# Mutational analysis of an antibody interface with a CpXC domain protein

The target was a CpXC domain-containing protein from Eubacteriales, possibly a single domain of it, and the binder was an antibody Fv.

Target sequence: MCKNCGQIHFYDRFRSTLQYSHEISKIRGLVDCGDMVVESGTIPLEEVRGEIRGYFRHEVRCTICGQRFAVWLDTSDGSGGLSPLN

Starting design: VH: EVQLVESGGNLVQPGGSLRLSCEVSGFTLDDYSISWVRQAPGQGLEWLSIIVGEFLINYAESVKDRFTISRPDSKNTLYLQMNSLRAEDTGTYFCARFYDEDNKLRSVWGQGTTVTVSS VL: DIQMTQSPSSLSASVGDRVTITCQASQDYYLGLNWYQQKPGKAPKLLIYGASNLPTGVSSKFSGSGSGTHFTLTISSLQPEDIATYYCQQDLAMQISFGGGTKVEIK

Predicted starting complex, target first:
Amino acid sequence: MCKNCGQIHFYDRFRSTLQYSHEISKIRGLVDCGDMVVESGTIPLEEVRGEIRGYFRHEVRCTICGQRFAVWLDTSDGSGGLSPLN
Amino acid sequence: EVQLVESGGNLVQPGGSLRLSCEVSGFTLDDYSISWVRQAPGQGLEWLSIIVGEFLINYAESVKDRFTISRPDSKNTLYLQMNSLRAEDTGTYFCARFYDEDNKLRSVWGQGTTVTVSS
Amino acid sequence: DIQMTQSPSSLSASVGDRVTITCQASQDYYLGLNWYQQKPGKAPKLLIYGASNLPTGVSSKFSGSGSGTHFTLTISSLQPEDIATYYCQQDLAMQISFGGGTKVEIK
């Protein structure tokens, strides 16, 4: 697996907003340095900050190997996760 | 071995300022979230602030205008700047890491540093 | 801000008793709730995360349940080493709140 993909943990669901926040901070760092790109998102990735409340979904792609990921959280019903995409 | 060690607790007068340090070992701050939590003598736990990696910071409403969490250019040291201190800020201040390197919820806490705000 | 209300604030029970502690959140949320144990003079220790999950190395005498705004921690058979204060904690929206604590003693 490439170095970017090795940093990403998969979740069938998040058990706290801290788990989500940790992965978003990591992904934001990878996007800022150009190792990933955001392909879609409910809001700009840099606007996920402070109070994490509502529904968030981002789809990102590794610029090294092309692997895509979805990361999402809905604080109204506890749904969410981080998974690879085709 | 993962460790967190708080320092900088002291006796200060009301209205004064104090800077606490959290020195970490066995990991770097880049990949983890760290919180400050305090406990007044004989009282419960009160969360104060969190930093998640480089970018995500939040504060408890009770302290957001007076306290600042920071890690300026450091992989091992986190700070809590406390201004306009009041008697109710007296207590033991802990730093804590909630997640391990596999992103499982597993807390590691320091032993705490004591702040006394008194005339 | 989410307020966490624990009850009772203290309790006293006999060795071997089943003990139940409750925590109520002021708002609905679905990400679960954590429980911590703090023994006198020590830092807190995680017992339960996400309402009902037991971390590696924590005794199965502890169990958690609940959802929404109402959560419970159960100690199946109270022993002297369980004398501590227990806190519920939530971390919704990077806002962390602790309950007021439940002091558990042996009578």

The site comprised a target helix running from about Thr17 to Asp32, the preceding loop, and the segments Val48–Gly54 and Thr75–Gly78. Numbering is sequential along each chain, with binder residues labelled VH or VL. All structures and binding outcomes were computed rather than measured. Each candidate was made from, and compared with, the best design so far, termed the incumbent.

## The helix and its neighbouring loops

The first candidate combined VH Gly53Gln and VL Asp91Leu. The glycine had grazed target Ser25, while the aspartate had hydrogen-bonded to target Ser16 and Thr17 and rested against Leu18. Following these mutations, the Fv was predicted to bind far less tightly, and the starting design was kept. No reliable pose emerged. Loss of the aspartate's polar contacts was a plausible cause, although the two mutations were not separated.

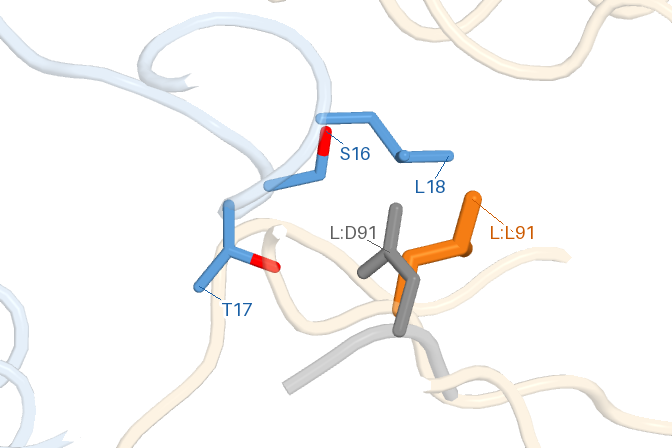
VL Asp91Leu, overlaid on the earlier pose beside target Ser16, Thr17 and Leu18, with the old side chain gray, the new one orange and target residues blue. Each close-up shows one of several predicted models, with close polar atoms joined by dashes; the text goes by what most predictions agree on, which may be fewer bonds.

VH Asn103Asp was next paired with VL Met94Leu. The asparagine had hydrogen-bonded to target Tyr11 and Gln19, and the methionine had contacted target Thr17, Ser21 and Ile52. Predicted target engagement improved, and this candidate became the incumbent. The aspartate made no stable contact, whereas the leucine lay against target Leu18, Ser21 and Ile52. A better hydrophobic fit may have contributed, but neither mutation was tested alone.

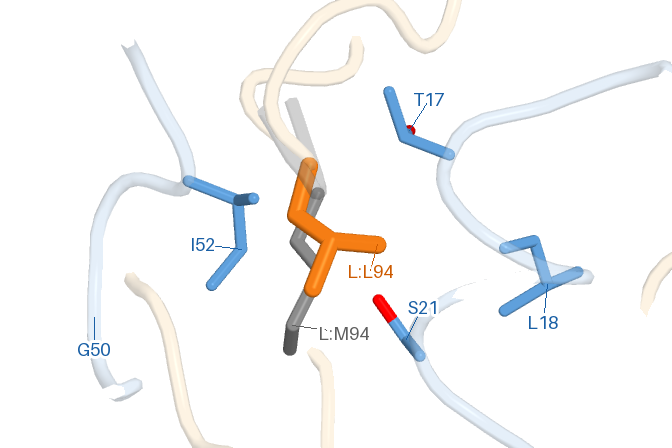
VL Met94Leu with target Leu18, Ser21 and Ile52.

VH Asn58His altered a CDR-H2 residue lying against target Gly50. Predicted affinity was compromised, and the mutation was discarded. Histidine still touched Gly50, but the hydrogen bond from VH Ser33 to target His22 disappeared, suggesting that the larger ring shifted the heavy chain.

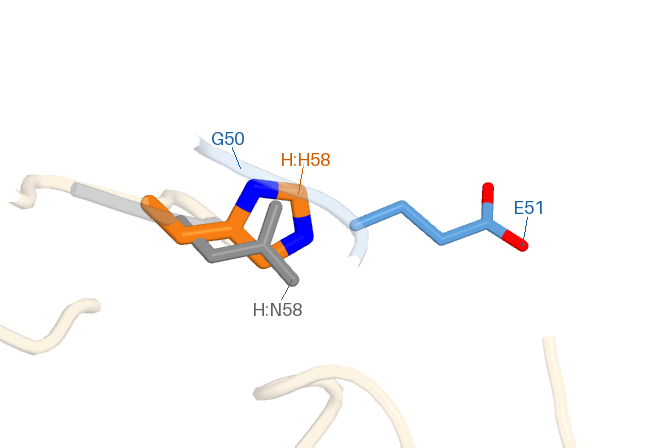
VH Asn58His with target Gly50 and Glu51.

The next candidate carried VH Leu56His with VL Tyr30Phe, Ala93Ser and Leu94Tyr. On the target, the original residues had respectively touched Ser21, Ser25 and Arg49; Ser76 and Asp77; Glu51 to Arg53; and Leu18, Ser21 and Ile52. Modelling indicated that binding would probably be weakened, so none was retained. VH His56 kept only target Arg49, and VL Tyr94 exchanged target Leu18 for Gly50. Poorer packing along the helix was a possible cause, though no single mutation could be blamed.

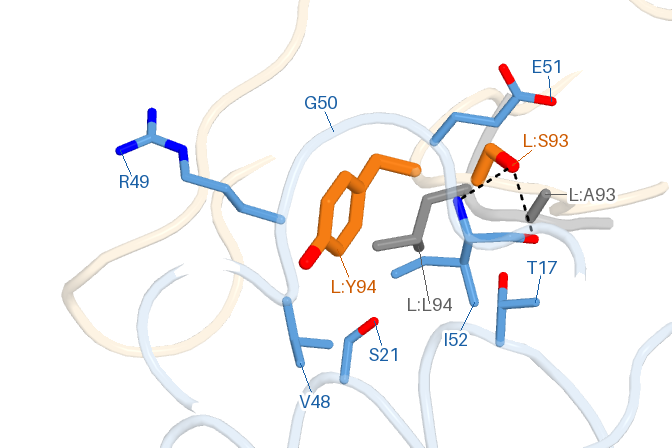
VL Leu94Tyr and Ala93Ser with target Thr17, Ser21 and Val48–Ile52.

## The CDR3 loops

VL Asp91Tyr replaced a residue that had formed a backbone hydrogen bond with target Thr17. The resulting Fv was predicted to bind far less tightly and was set aside. It could not be placed on the target with confidence. As with leucine earlier, a bulkier, uncharged side chain seemed ill suited to the start of the helix, where exposed backbone amides often favor aspartate.

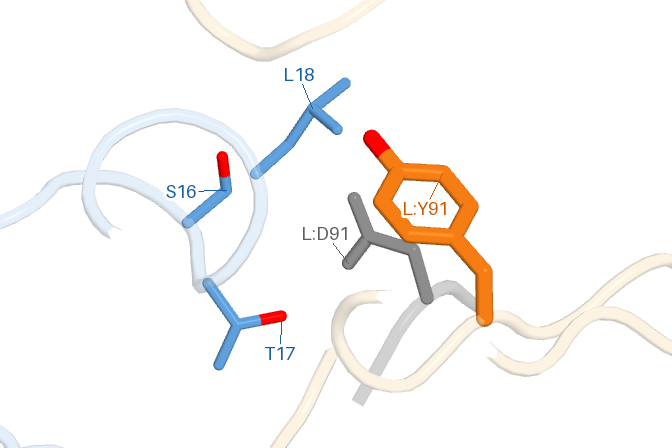
VL Asp91Tyr with target Ser16, Thr17 and Leu18.

VH Glu101Asp shortened a CDR-H3 side chain that had only brushed target Gln19. Computed engagement was comparable to that of the incumbent, which stayed. The aspartate made only glancing contact with target Arg15 and Gln19, consistent with a peripheral position.

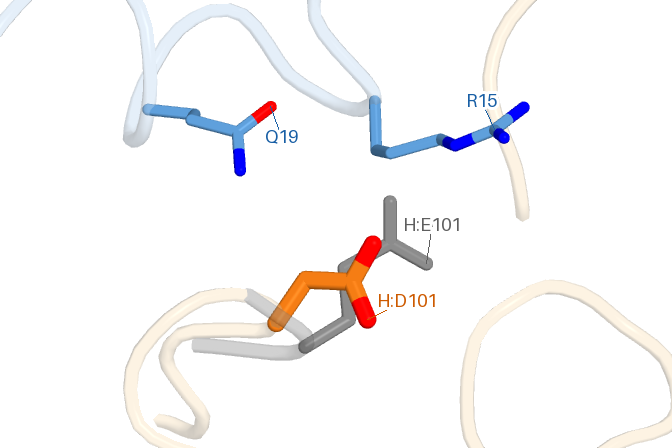
VH Glu101Asp with target Arg15 and Gln19.

VL Leu92Tyr changed a CDR-L3 residue resting on target Thr75. Predicted affinity improved greatly, giving a new incumbent. Tyrosine preserved that contact and hydrogen-bonded to target Arg53, while neighbouring VL Asp91 gained a bond to the target Thr17 backbone. A ring bearing a hydroxyl probably suited this polar surface better than a purely aliphatic side chain.

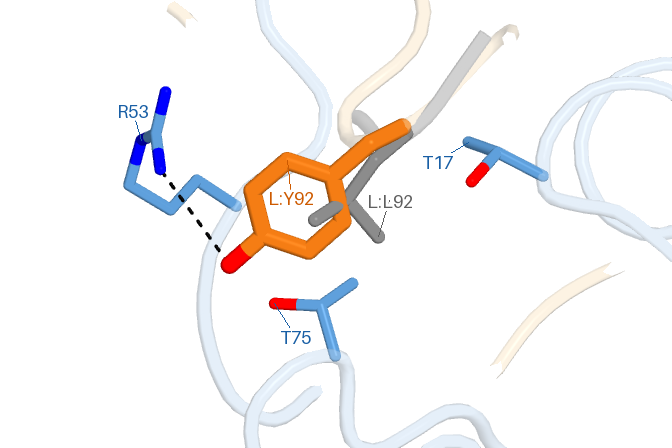
VL Leu92Tyr with target Thr17, Arg53 and Thr75.

## Around the target's Gly50 loop

VH Asn58His recurred in this new background, where the asparagine touched target Gly50 and hydrogen-bonded to the Glu51 backbone. The prediction was that binding would be compromised, and asparagine was kept. Histidine touched both residues without that bond, and a backbone bond between VH Ile57 and target Gly50 was also lost. The ring may have hindered close approach of the two loops.

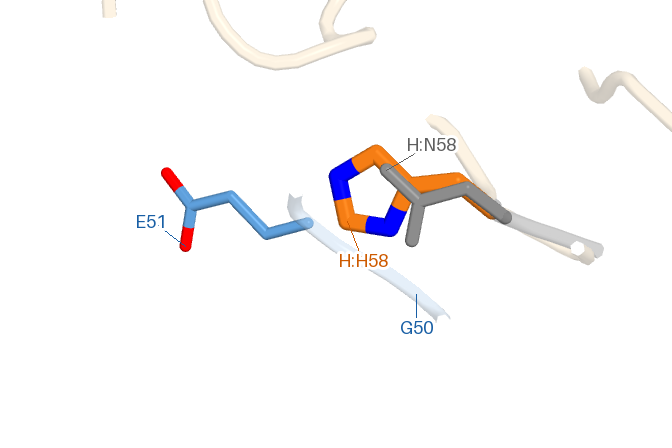
VH Asn58His beside target Gly50 and Glu51.

VH Asn58Leu replaced the same Glu51-bonded amide with a hydrocarbon of similar size. With this mutation, much weaker binding was predicted, and the incumbent stood. Leucine touched only target Gly50, and the VH Ile57 backbone bond was again absent. Polarity therefore appeared to matter here as well as size.

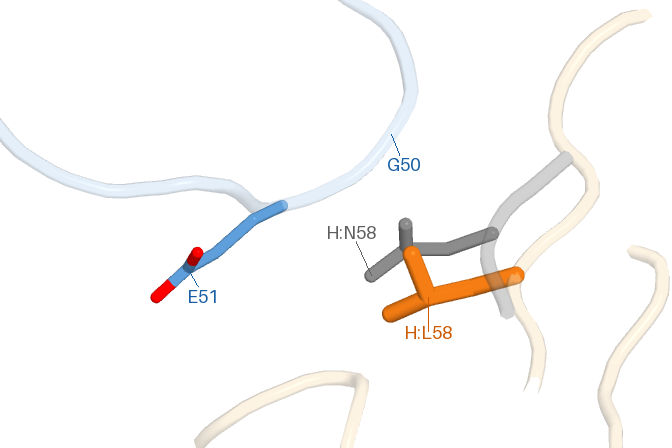
VH Asn58Leu with target Gly50 and Glu51.

VL Ala93Ile enlarged a residue that had touched target Glu51 and Arg53 and made backbone hydrogen bonds with Thr17 and Ile52. Modelled engagement was about the same, so alanine remained. Isoleucine added packing against target Ile52 and Thr75, perhaps offset by hydrogen bonds lost at VH Asn58 and VL Asp91.

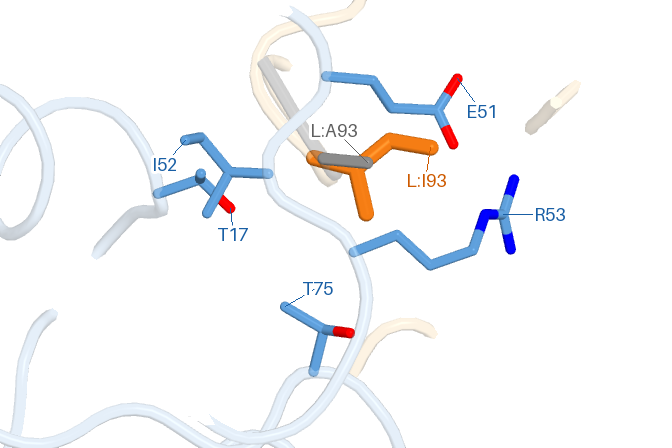
VL Ala93Ile with target Thr17, Glu51–Arg53 and Thr75.

VH Leu56Ile moved the branch point of a side chain contacting target Ser21 and Ile52. Predicted affinity was essentially unaltered, and the candidate was not adopted. Isoleucine kept Ser21 and traded Ile52 for target Arg49, apparently an even exchange.

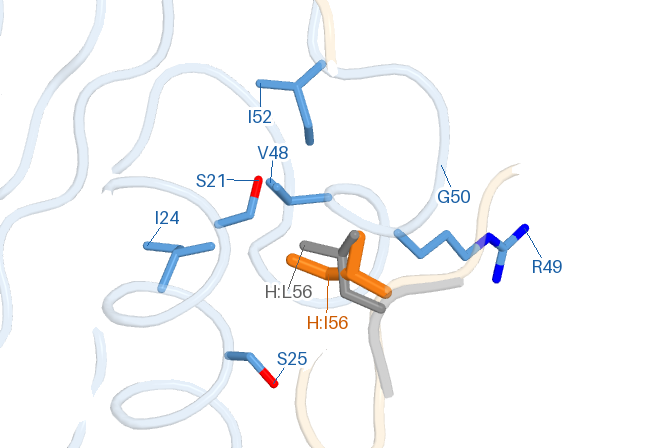
VH Leu56Ile with target Ser21, Arg49 and Ile52.

## CDR-H2 and the light-chain flank

VH Phe55Ile was combined with the framework mutation VL Tyr49Trp. The phenylalanine had lain against target Arg28, and the tyrosine had scarcely reached target Arg15. Binding was expected to suffer, and both were dropped. The new residues packed against the same arginines, but VH Asn58 and VL Asp91 lost hydrogen bonds. The local contacts did not reveal which mutation was responsible.

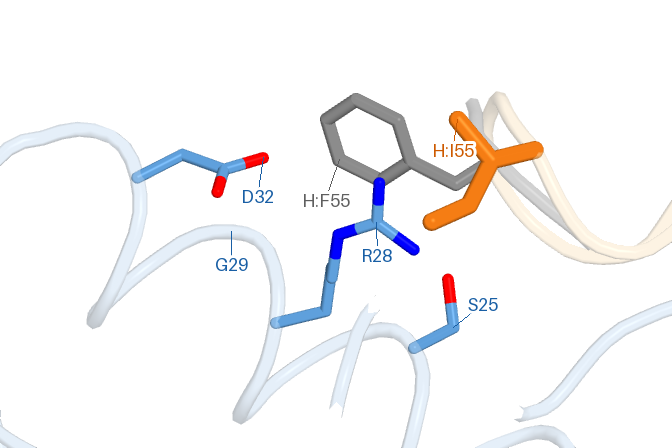
VH Phe55Ile with target Ser25, Arg28, Gly29 and Asp32.

Another candidate joined VH Leu56Ile and Asp100Ile with VL Leu31Thr and Ala93Glu. The original residues had respectively contacted target Ser21 and Ile52; Gln19; Arg15 to Thr17 and Gly78; and Thr17 and Glu51 to Arg53. This Fv was predicted to bind more tightly and became the incumbent. VL Glu93 formed a salt bridge with target Arg53 and a hydrogen bond to Thr75, while VL Thr31 kept target Arg15 and Ser16. VH Ile56 met target Ile24, Ser25, Val48 and Arg49, and VH Ile100 met target His22. Charge pairing and added packing were both plausible contributors, but their shares could not be resolved.

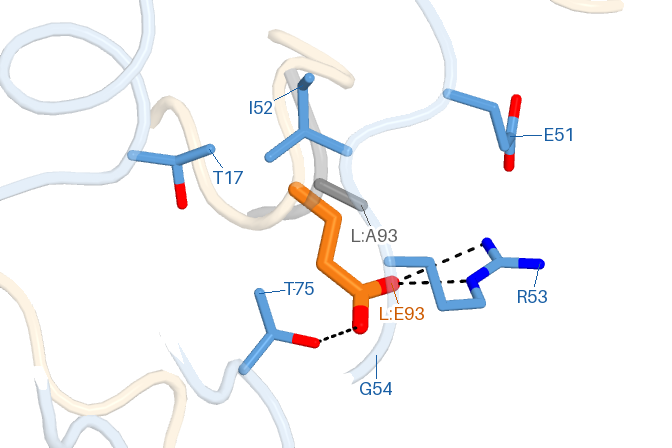
VL Ala93Glu with target Thr17, Ile52, Arg53 and Thr75.

VH Asn58His was then applied where the asparagine hydrogen-bonded to the target Gly50 backbone. Predicted engagement was reduced relative to the incumbent, which was retained. Histidine touched target Gly50 and Glu51 without that bond, again suggesting a preference for the compact amide.

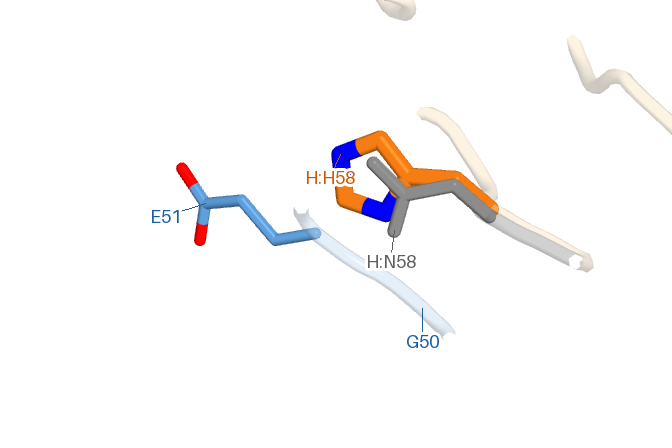
VH Asn58His near target Gly50 and Glu51.

VH Val52Ile was paired with VL Tyr30Leu. The valine had contacted target Leu18, Ser21 and His22, with a backbone bond to Ser25. The tyrosine had covered target Ser76 to Gly78 and bonded to the Ser76 backbone. Modelling indicated that binding would be severely compromised, and the pair was rejected. Isoleucine kept the packing but lost the Ser25 bond, and leucine made no persistent contact. Either loss, or both, could have explained the result.

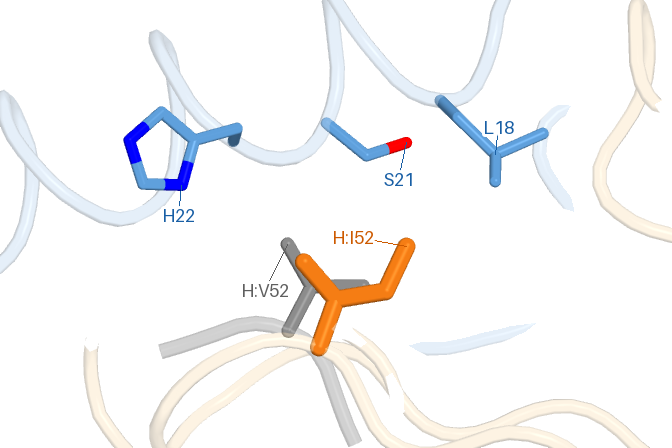
VH Val52Ile with target Leu18, Ser21 and His22.

## The interface as a whole

The best design carried VH Leu56Ile, Asp100Ile and Asn103Asp with VL Leu31Thr, Leu92Tyr, Ala93Glu and Met94Leu. Its interface was confidently modelled, and its predicted binding was far better than that of the starting design.

Final design: VH: EVQLVESGGNLVQPGGSLRLSCEVSGFTLDDYSISWVRQAPGQGLEWLSIIVGEFIINYAESVKDRFTISRPDSKNTLYLQMNSLRAEDTGTYFCARFYIEDDKLRSVWGQGTTVTVSS VL: DIQMTQSPSSLSASVGDRVTITCQASQDYYTGLNWYQQKPGKAPKLLIYGASNLPTGVSSKFSGSGSGTHFTLTISSLQPEDIATYYCQQDYELQISFGGGTKVEIK

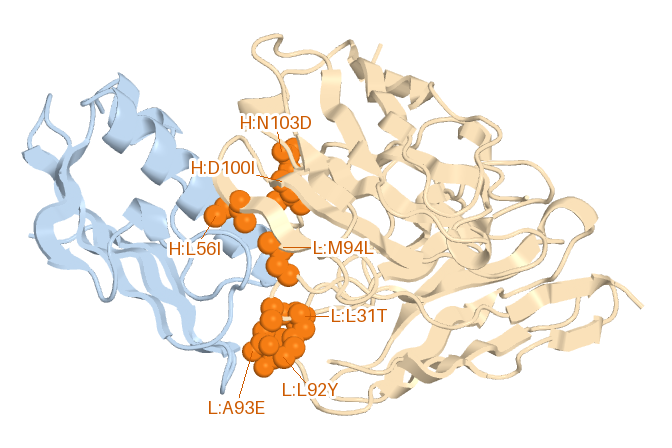
The final complex, with the target pale blue, the binder pale orange and side chains differing from the start as orange spheres.

The predictions favored an interface anchored by CDR-L3: aspartate at VL 91 against the start of the target helix, and tyrosine at VL 92 beside target Thr75, the only gain traced to a single mutation. Glutamate at VL 93 facing target Arg53 and leucine at VL 94 against target Leu18 and Ile52 were supported only within combinations. In CDR-H2, a small polar asparagine was preferred at VH 58, while VH 56 accepted either leucine or isoleucine.

The predictions disfavored tyrosine, and possibly leucine, at VL 91, as well as histidine or leucine at VH 58. Less directly, the paired mutations argued for keeping valine at VH 52, phenylalanine at VH 55 and tyrosine at VL 30. Overall, this target appeared to favor close packing that preserved hydrogen bonds to its exposed backbone.